Interviewer: One serine stands out on our target, an acyl carrier protein from Campylobacter: in this family, it carries the phosphopantetheine arm.

The target sequence is MNKKEFLNALEEILNVPQNSLNENDKLDDFEEWDSIAYLEITVLFSKEFSIDVKPEEIKLSSTVKDLLGVCKLC

The starting minibinder is SSRLARTFADFAEFMAEKTGNEEFYEFAEEIQNNPMSDEELMERMVDFLEEVIPNDGGLSDEEKELIDLVFEAYEKFKKKKEKKKKKNQ

The two are predicted to dock like this:
Amino acid sequence: MNKKEFLNALEEILNVPQNSLNENDKLDDFEEWDSIAYLEITVLFSKEFSIDVKPEEIKLSSTVKDLLGVCKLC
Amino acid sequence: SSRLARTFADFAEFMAEKTGNEEFYEFAEEIQNNPMSDEELMERMVDFLEEVIPNDGGLSDEEKELIDLVFEAYEKFKKKKEKKKKKNQ
């Protein structure tokens, strides 16, 4: 999964328009940034990147760029 | 509701693959084939998890962390429902 594909998946999870996310966007600004999003992202990281990260690490991400760093797409 | 249904279906399919428990696949199929409100989905998921989780805790730490996220979402959903009742005055 490449960076564009990941951002598109994240836009769906956050219920925002395609191509609307920027790396410096703060995740806490999105209403859909909650336990449901953490769950979906954890499953996504395992299935698409073979990365088993703890939901706590996802919850602590501040920006879209931080999530890209977890899956090494920065 | 479709966001929650998709997330819970993805979670259930993932848990089925991780645990080998086919009841998770059956749950994923149930929610995909039977449209439900977010309230109905939350209640059905919590009931399902309470039925299939072994009492002796045979789940991995990773599986338990994901289940914890479901219960956190349920508690937030209940609090939101309570606040909505108070504002109906």

How do they meet?

Designer: Binder helices 1 and 4 lie against the target helix running from that serine, Ser35, through Ile36, Leu39 and Val43. All structures and outcomes here are computed, not measured, so real binding may differ.

Interviewer: What happens with p.Arg3Val and p.Thr7Arg, in helix 1?

Designer: Computed binding drops sharply. Val3 loses arginine's hydrogen bond to the target's Ile13 backbone. Arg7 forms a salt bridge with target Glu40 but gives up threonine's contacts with target Ile36 and Leu39, perhaps because it is too long to sit there.

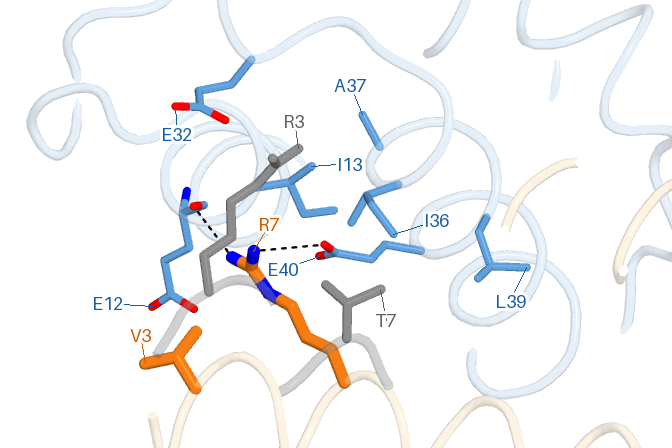
Substitutions p.Arg3Val and p.Thr7Arg near target Ile13, Ile36 and Glu40, with old side chains gray, new ones orange and target residues blue. The close-ups each come from a single predicted structure, whose polar contacts are dashed; only those that persist from model to model count as bonds in the text.

Interviewer: And p.Glu65Asp with p.Ala73Ser, in helix 4?

Designer: Computed binding hardly moves. Asp65 still touches target Pro55, and Ser73 still touches target Ile36, so these modest changes seem to preserve the fit. The starting sequence remains the working design.

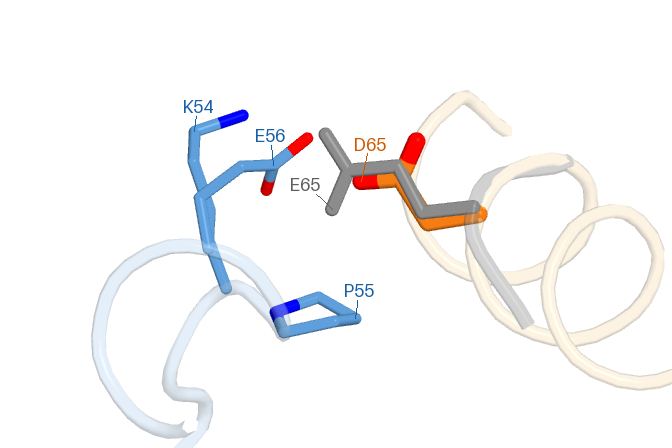
Substitution p.Glu65Asp beside target Lys54, Pro55 and Glu56.

Interviewer: What about p.Arg6Asn with p.Phe8Leu?

Designer: That variant is less likely to bind, by the model. Arg6 only grazes the target, so Asn6 has little to lose. Leu8, however, misses target Ile36, which the phenylalanine ring reaches, and binder Thr7 slips off target Leu39.

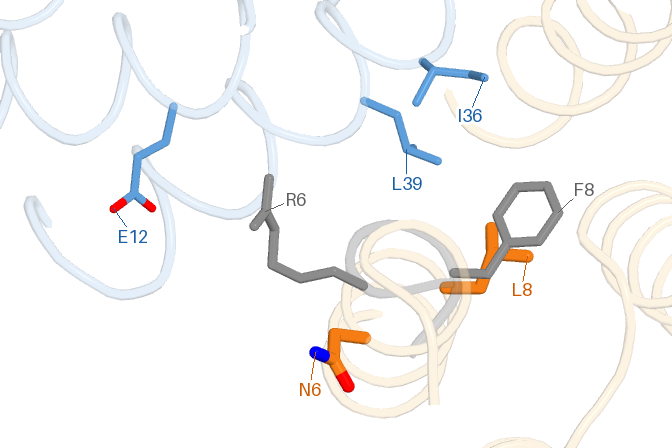
Substitutions p.Arg6Asn and p.Phe8Leu with target Glu12, Ile36 and Leu39.

Interviewer: How do p.Phe14Trp and p.Leu69Val fare, one in each helix?

Designer: They are predicted to destabilize the complex severely. Trp14 gains a hydrogen bond to target Ser46 but leaves Val43. Leu69 nestles among the target's Ser35, Tyr38, Leu39 and Pro55, and the shorter valine loses Tyr38 and Leu39. Either loss of hydrophobic contact could be responsible.

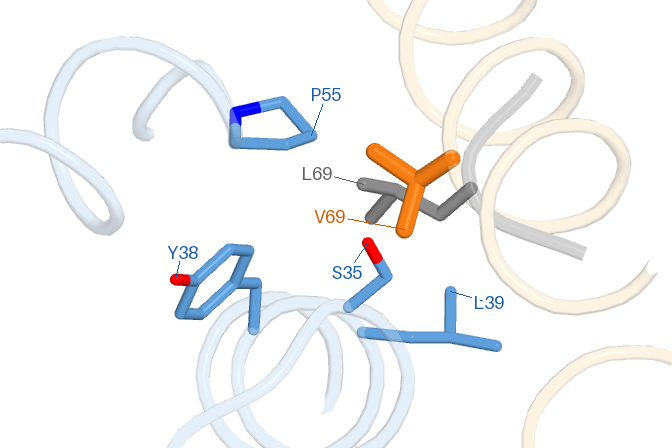
Substitution p.Leu69Val among target Ser35, Tyr38, Leu39 and Pro55.

Interviewer: Suppose it's p.Leu69Ile, with p.Arg6Met?

Designer: We expect a much weaker binder. Met6 makes no lasting contact, while Ile69 trades target Ser35 for Thr42. The binder shifts, pulling its Thr7 and Phe8 off target Ile36. Isoleucine matches leucine in size but branches closer to the backbone, so shape may matter here.

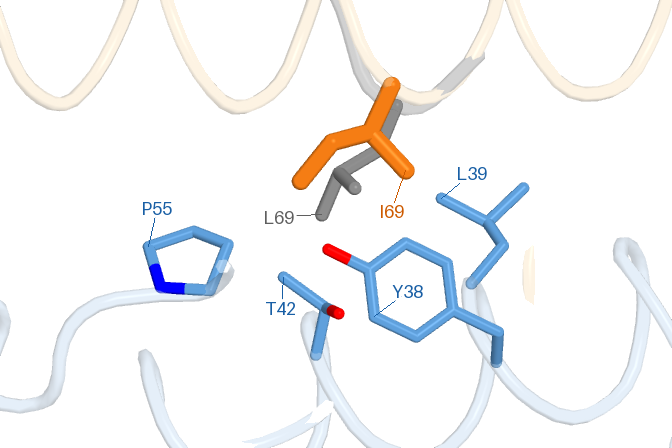
Substitution p.Leu69Ile near target Tyr38, Leu39, Thr42 and Pro55, with the old binder overlaid on the new pose.

Interviewer: What do p.Leu69Gln and p.Glu72Gln do?

Designer: They are expected to hurt. Gln69 hydrogen-bonds to target Ser35 but loses Tyr38 and Leu39. Gln72 retains glutamate's hydrogen bond to that serine but, being uncharged, forfeits the salt bridge with target Lys59.

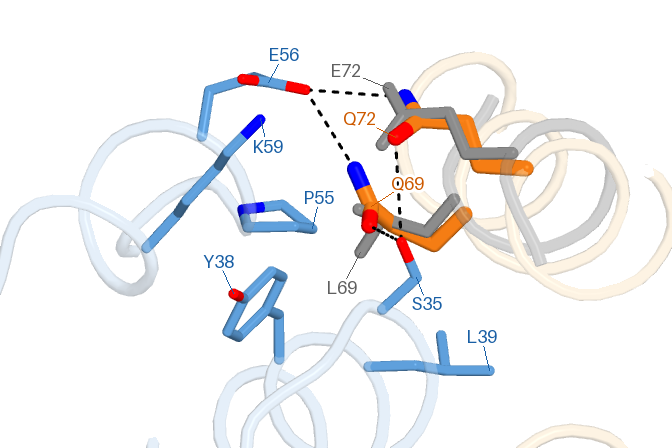
Substitutions p.Leu69Gln and p.Glu72Gln with target Ser35, Tyr38, Leu39 and Lys59.

Interviewer: And p.Arg6Lys with p.Glu62Asn?

Designer: The variant is about as likely to bind, by the model. Lys6 stays peripheral. Asn62, in helix 4, removes a negative charge close to target Asp52 but only brushes that loop. Relieving the repulsion apparently isn't enough.

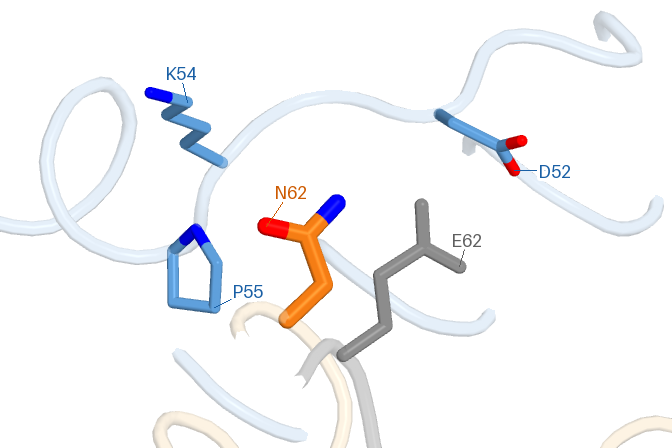
Substitution p.Glu62Asn by target Asp52, Lys54 and Pro55.

Interviewer: What about p.Arg6Gln and p.Lys18Glu, both in helix 1?

Designer: Computed binding is essentially level. Gln6 skims target Glu40, and Glu18 loses lysine's faint contact with target Ser46 and Asp52. Neither original side chain seems to contribute much in the working design.

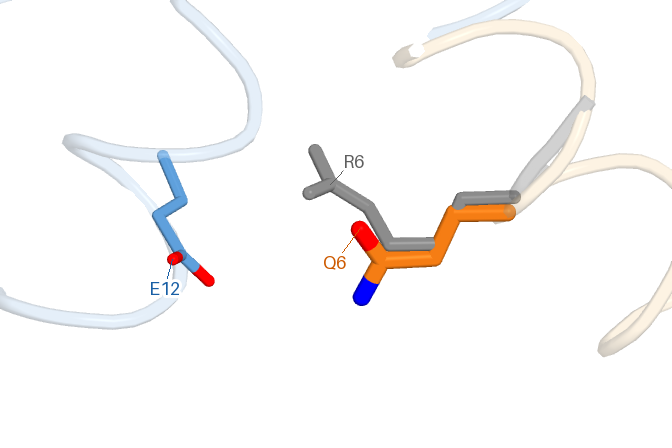
Substitution p.Arg6Gln near target Glu12.

Interviewer: How about p.Phe8Tyr with p.Leu69Asn?

Designer: Computed binding goes down. Tyr8 keeps the ring's contact with target Ile36. Asn69 hydrogen-bonds to target Ser35 but loses Pro55, and binder Glu72 parts from target Lys59. An amide probably suits this largely hydrophobic patch poorly, though tyrosine may share the blame.

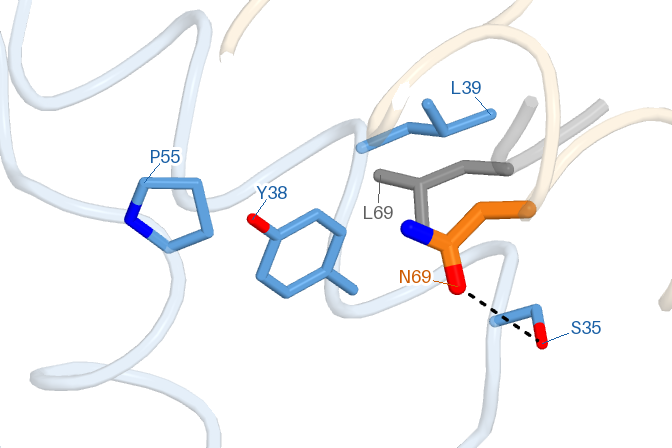
Substitution p.Leu69Asn among target Ser35, Tyr38, Leu39 and Pro55.

Interviewer: What comes of p.Thr7Asp and p.Ala73His?

Designer: The pair is predicted to destabilize the complex. Asp7 loses target Leu39 and replaces a hydrogen bond to target Glu40 with a like charge beside it. His73 still meets target Ile36, so repulsion is the more obvious suspect.

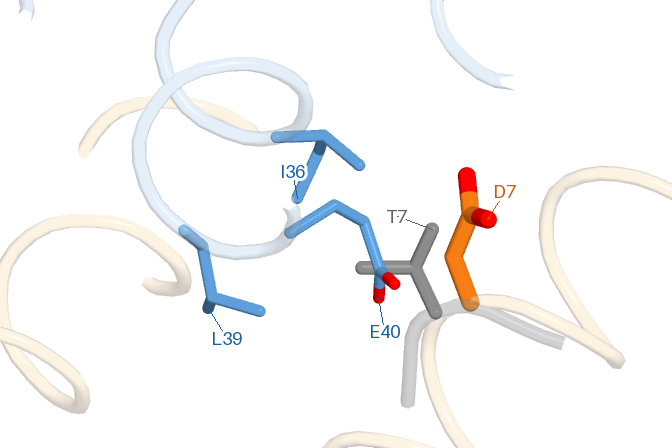
Substitution p.Thr7Asp with target Ile36, Leu39 and Glu40.

Interviewer: And p.Phe8Leu paired with p.Glu62Gly?

Designer: This is expected to be a weaker binder. Leu8 again falls short of target Ile36. Gly62 removes the repulsion with target Asp52 but offers no contact, and glycine can loosen a helix. Both Leu8 variants fare poorly, which hints that the ring matters.

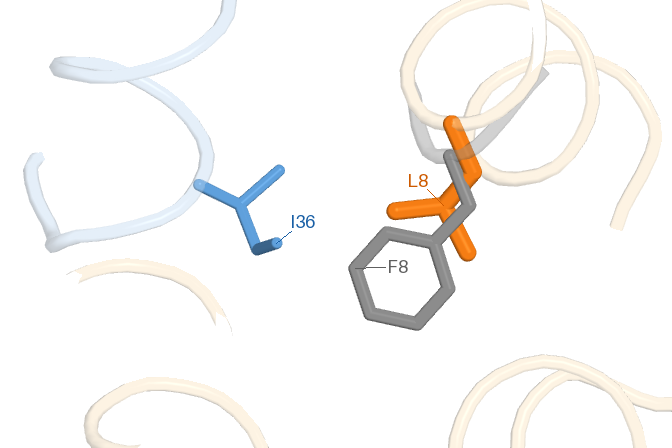
Substitution p.Phe8Leu near target Ile36.

Interviewer: What if p.Leu69Gln comes with p.Glu72Arg?

Designer: Binding becomes less likely, by the model. Gln69 bonds to target Ser35 and this time keeps Tyr38 and Leu39, but loses Pro55. Arg72 merely grazes target Ser35, and binder Glu65 takes over the bridge to target Lys59. A polar bond from position 69 seems a poor exchange for leucine's fit.

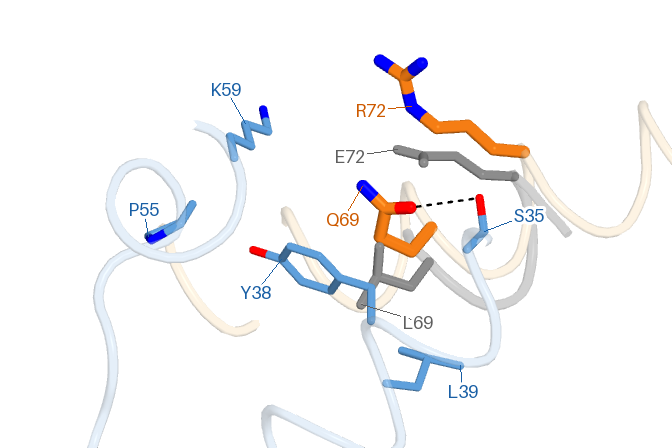
Substitutions p.Leu69Gln and p.Glu72Arg with target Ser35, Pro55 and Lys59.

Interviewer: Back in helix 1, what about p.Arg3Lys and p.Thr7Met?

Designer: Computed binding falls. Lys3 still hydrogen-bonds to the target backbone, at Glu12 and Ile13. Met7 loses target Leu39 and the hydrogen bond to Glu40, and binder Leu4 leaves target Ile36, as it does with Arg7 and Asp7. Position 7 may have little room for bulk or charge.

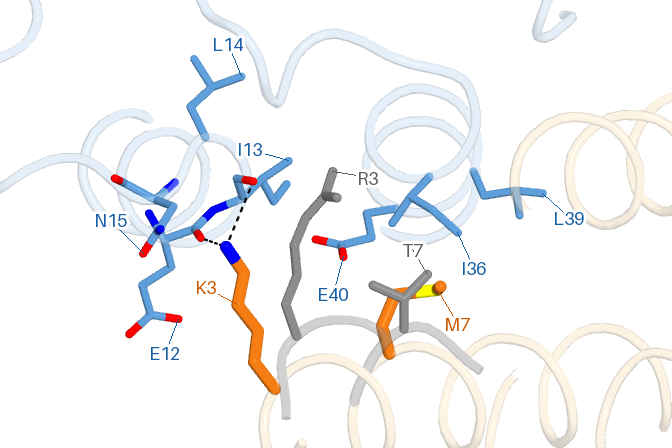
Substitutions p.Arg3Lys and p.Thr7Met near target Glu12, Ile13, Leu39 and Glu40.

Interviewer: What do p.Lys18Arg and p.Glu62Phe bring?

Designer: They are predicted to stabilize the complex, and this variant becomes the working design. Arg18 forms a salt bridge with target Asp52, which lysine hardly reaches. Phe62 replaces a repelling charge with a ring lying against target Thr42 and Asp52. Unlike asparagine or glycine, it adds substantial contact, though the credit can't be split between the substitutions.

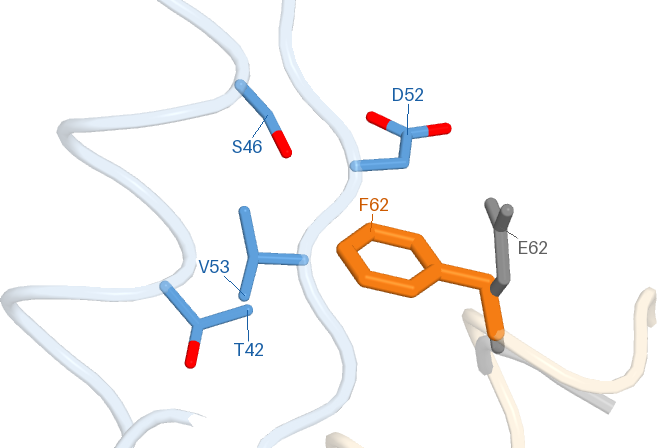
Substitution p.Glu62Phe beside target Thr42, Ser46 and Asp52.

Interviewer: On that background, what about p.Arg3Pro with p.Glu72Ile?

Designer: Computed binding is about unchanged, so neither is kept. Pro3 abandons arginine's contacts, which here include target Ile13, Glu32, Asp34 and Ile36. Ile72 rests against target Ser35 without glutamate's hydrogen bond or its bridge to Lys59. Binder Lys76 gains a salt bridge with target Asp34, but the contacts don't fully explain the tolerance.

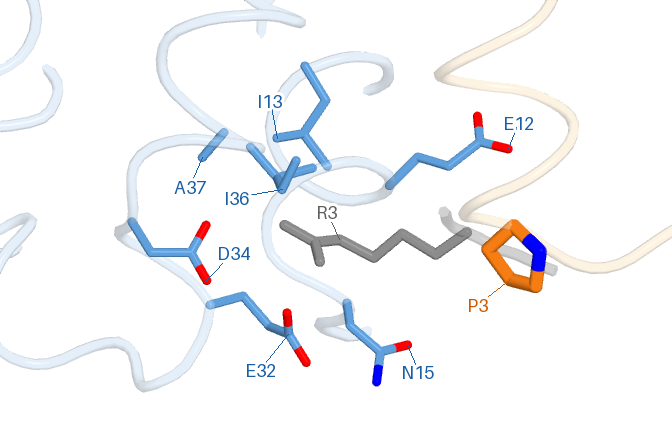
Substitution p.Arg3Pro near target Ile13, Glu32, Asp34 and Ile36.

Interviewer: And p.Phe11Tyr with p.Leu66Met?

Designer: They are expected neither to help nor to hurt, and the working design stands. Tyr11 keeps the ring against target Leu39. Met66, in helix 4, holds target Thr42 and swaps Leu39 for Pro55, plausibly an even trade of hydrophobic contacts.

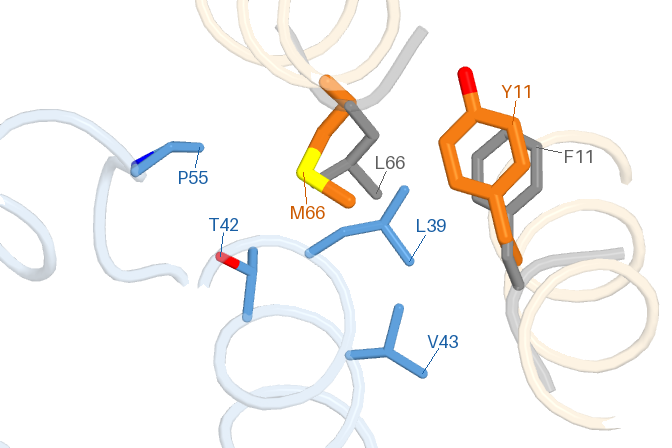
Substitutions p.Phe11Tyr and p.Leu66Met with target Leu39, Thr42 and Pro55.

Interviewer: What happens with p.Thr7Ala and p.Phe14Leu?

Designer: Computed binding goes up, and both are carried forward. Ala7 touches only target Glu40, so threonine's hydrogen bond appears dispensable. Leu14 keeps target Val43 and Ser46 but releases Lys47. Meanwhile, binder Arg6 forms a salt bridge with target Glu40, and binder Glu13 with target Lys47. The smaller side chains may let those charges pair, although neither substitution is seen alone.

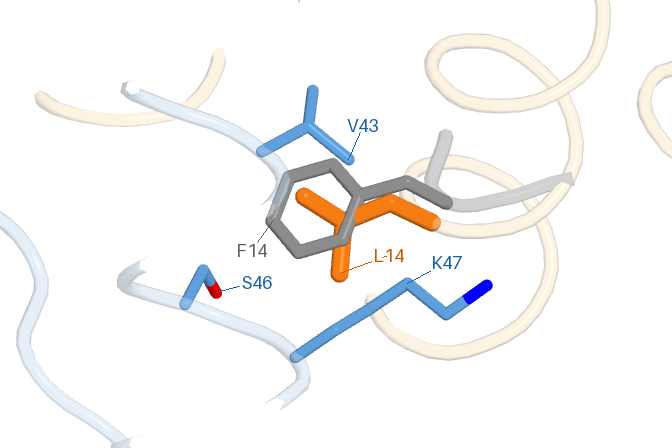
Substitution p.Phe14Leu beside target Val43, Ser46 and Lys47.

Interviewer: Which design comes out best overall?

Designer: That one, combining p.Thr7Ala, p.Phe14Leu, p.Lys18Arg and p.Glu62Phe. It is far more likely to bind than the start, by the model, and its interface is predicted with confidence.

Its sequence is SSRLARAFADFAELMAERTGNEEFYEFAEEIQNNPMSDEELMERMVDFLEEVIPNDGGLSDFEKELIDLVFEAYEKFKKKKEKKKKKNQ

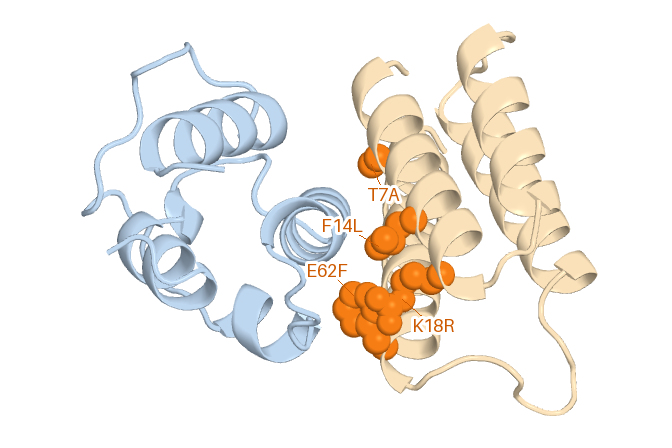
The final complex, with the target pale blue, the binder pale orange and side chains that differ from the start as orange spheres.

Interviewer: So what does this target want from a binder?

Designer: The predictions favor hydrophobic cover along the target's Ser35 helix. That means binder Leu69 against Tyr38, Leu39 and Pro55, rings at binder positions 8 and 11 over Leu39, Leu14 against Val43, and Phe62 by Thr42. Binder position 7 does best small and uncharged. Around the edge, they favor complementary charges: binder Arg18 with target Asp52, Arg6 with Glu40, and Glu13 with Lys47. Binder positions 3 and 72 appear more forgiving.

Since substitutions come in pairs, individual effects remain inferences. Still, the predictions argue against long or acidic side chains at binder position 7, leucine at 8, possibly tryptophan at 14, and above all replacing Leu69 with a polar or beta-branched residue.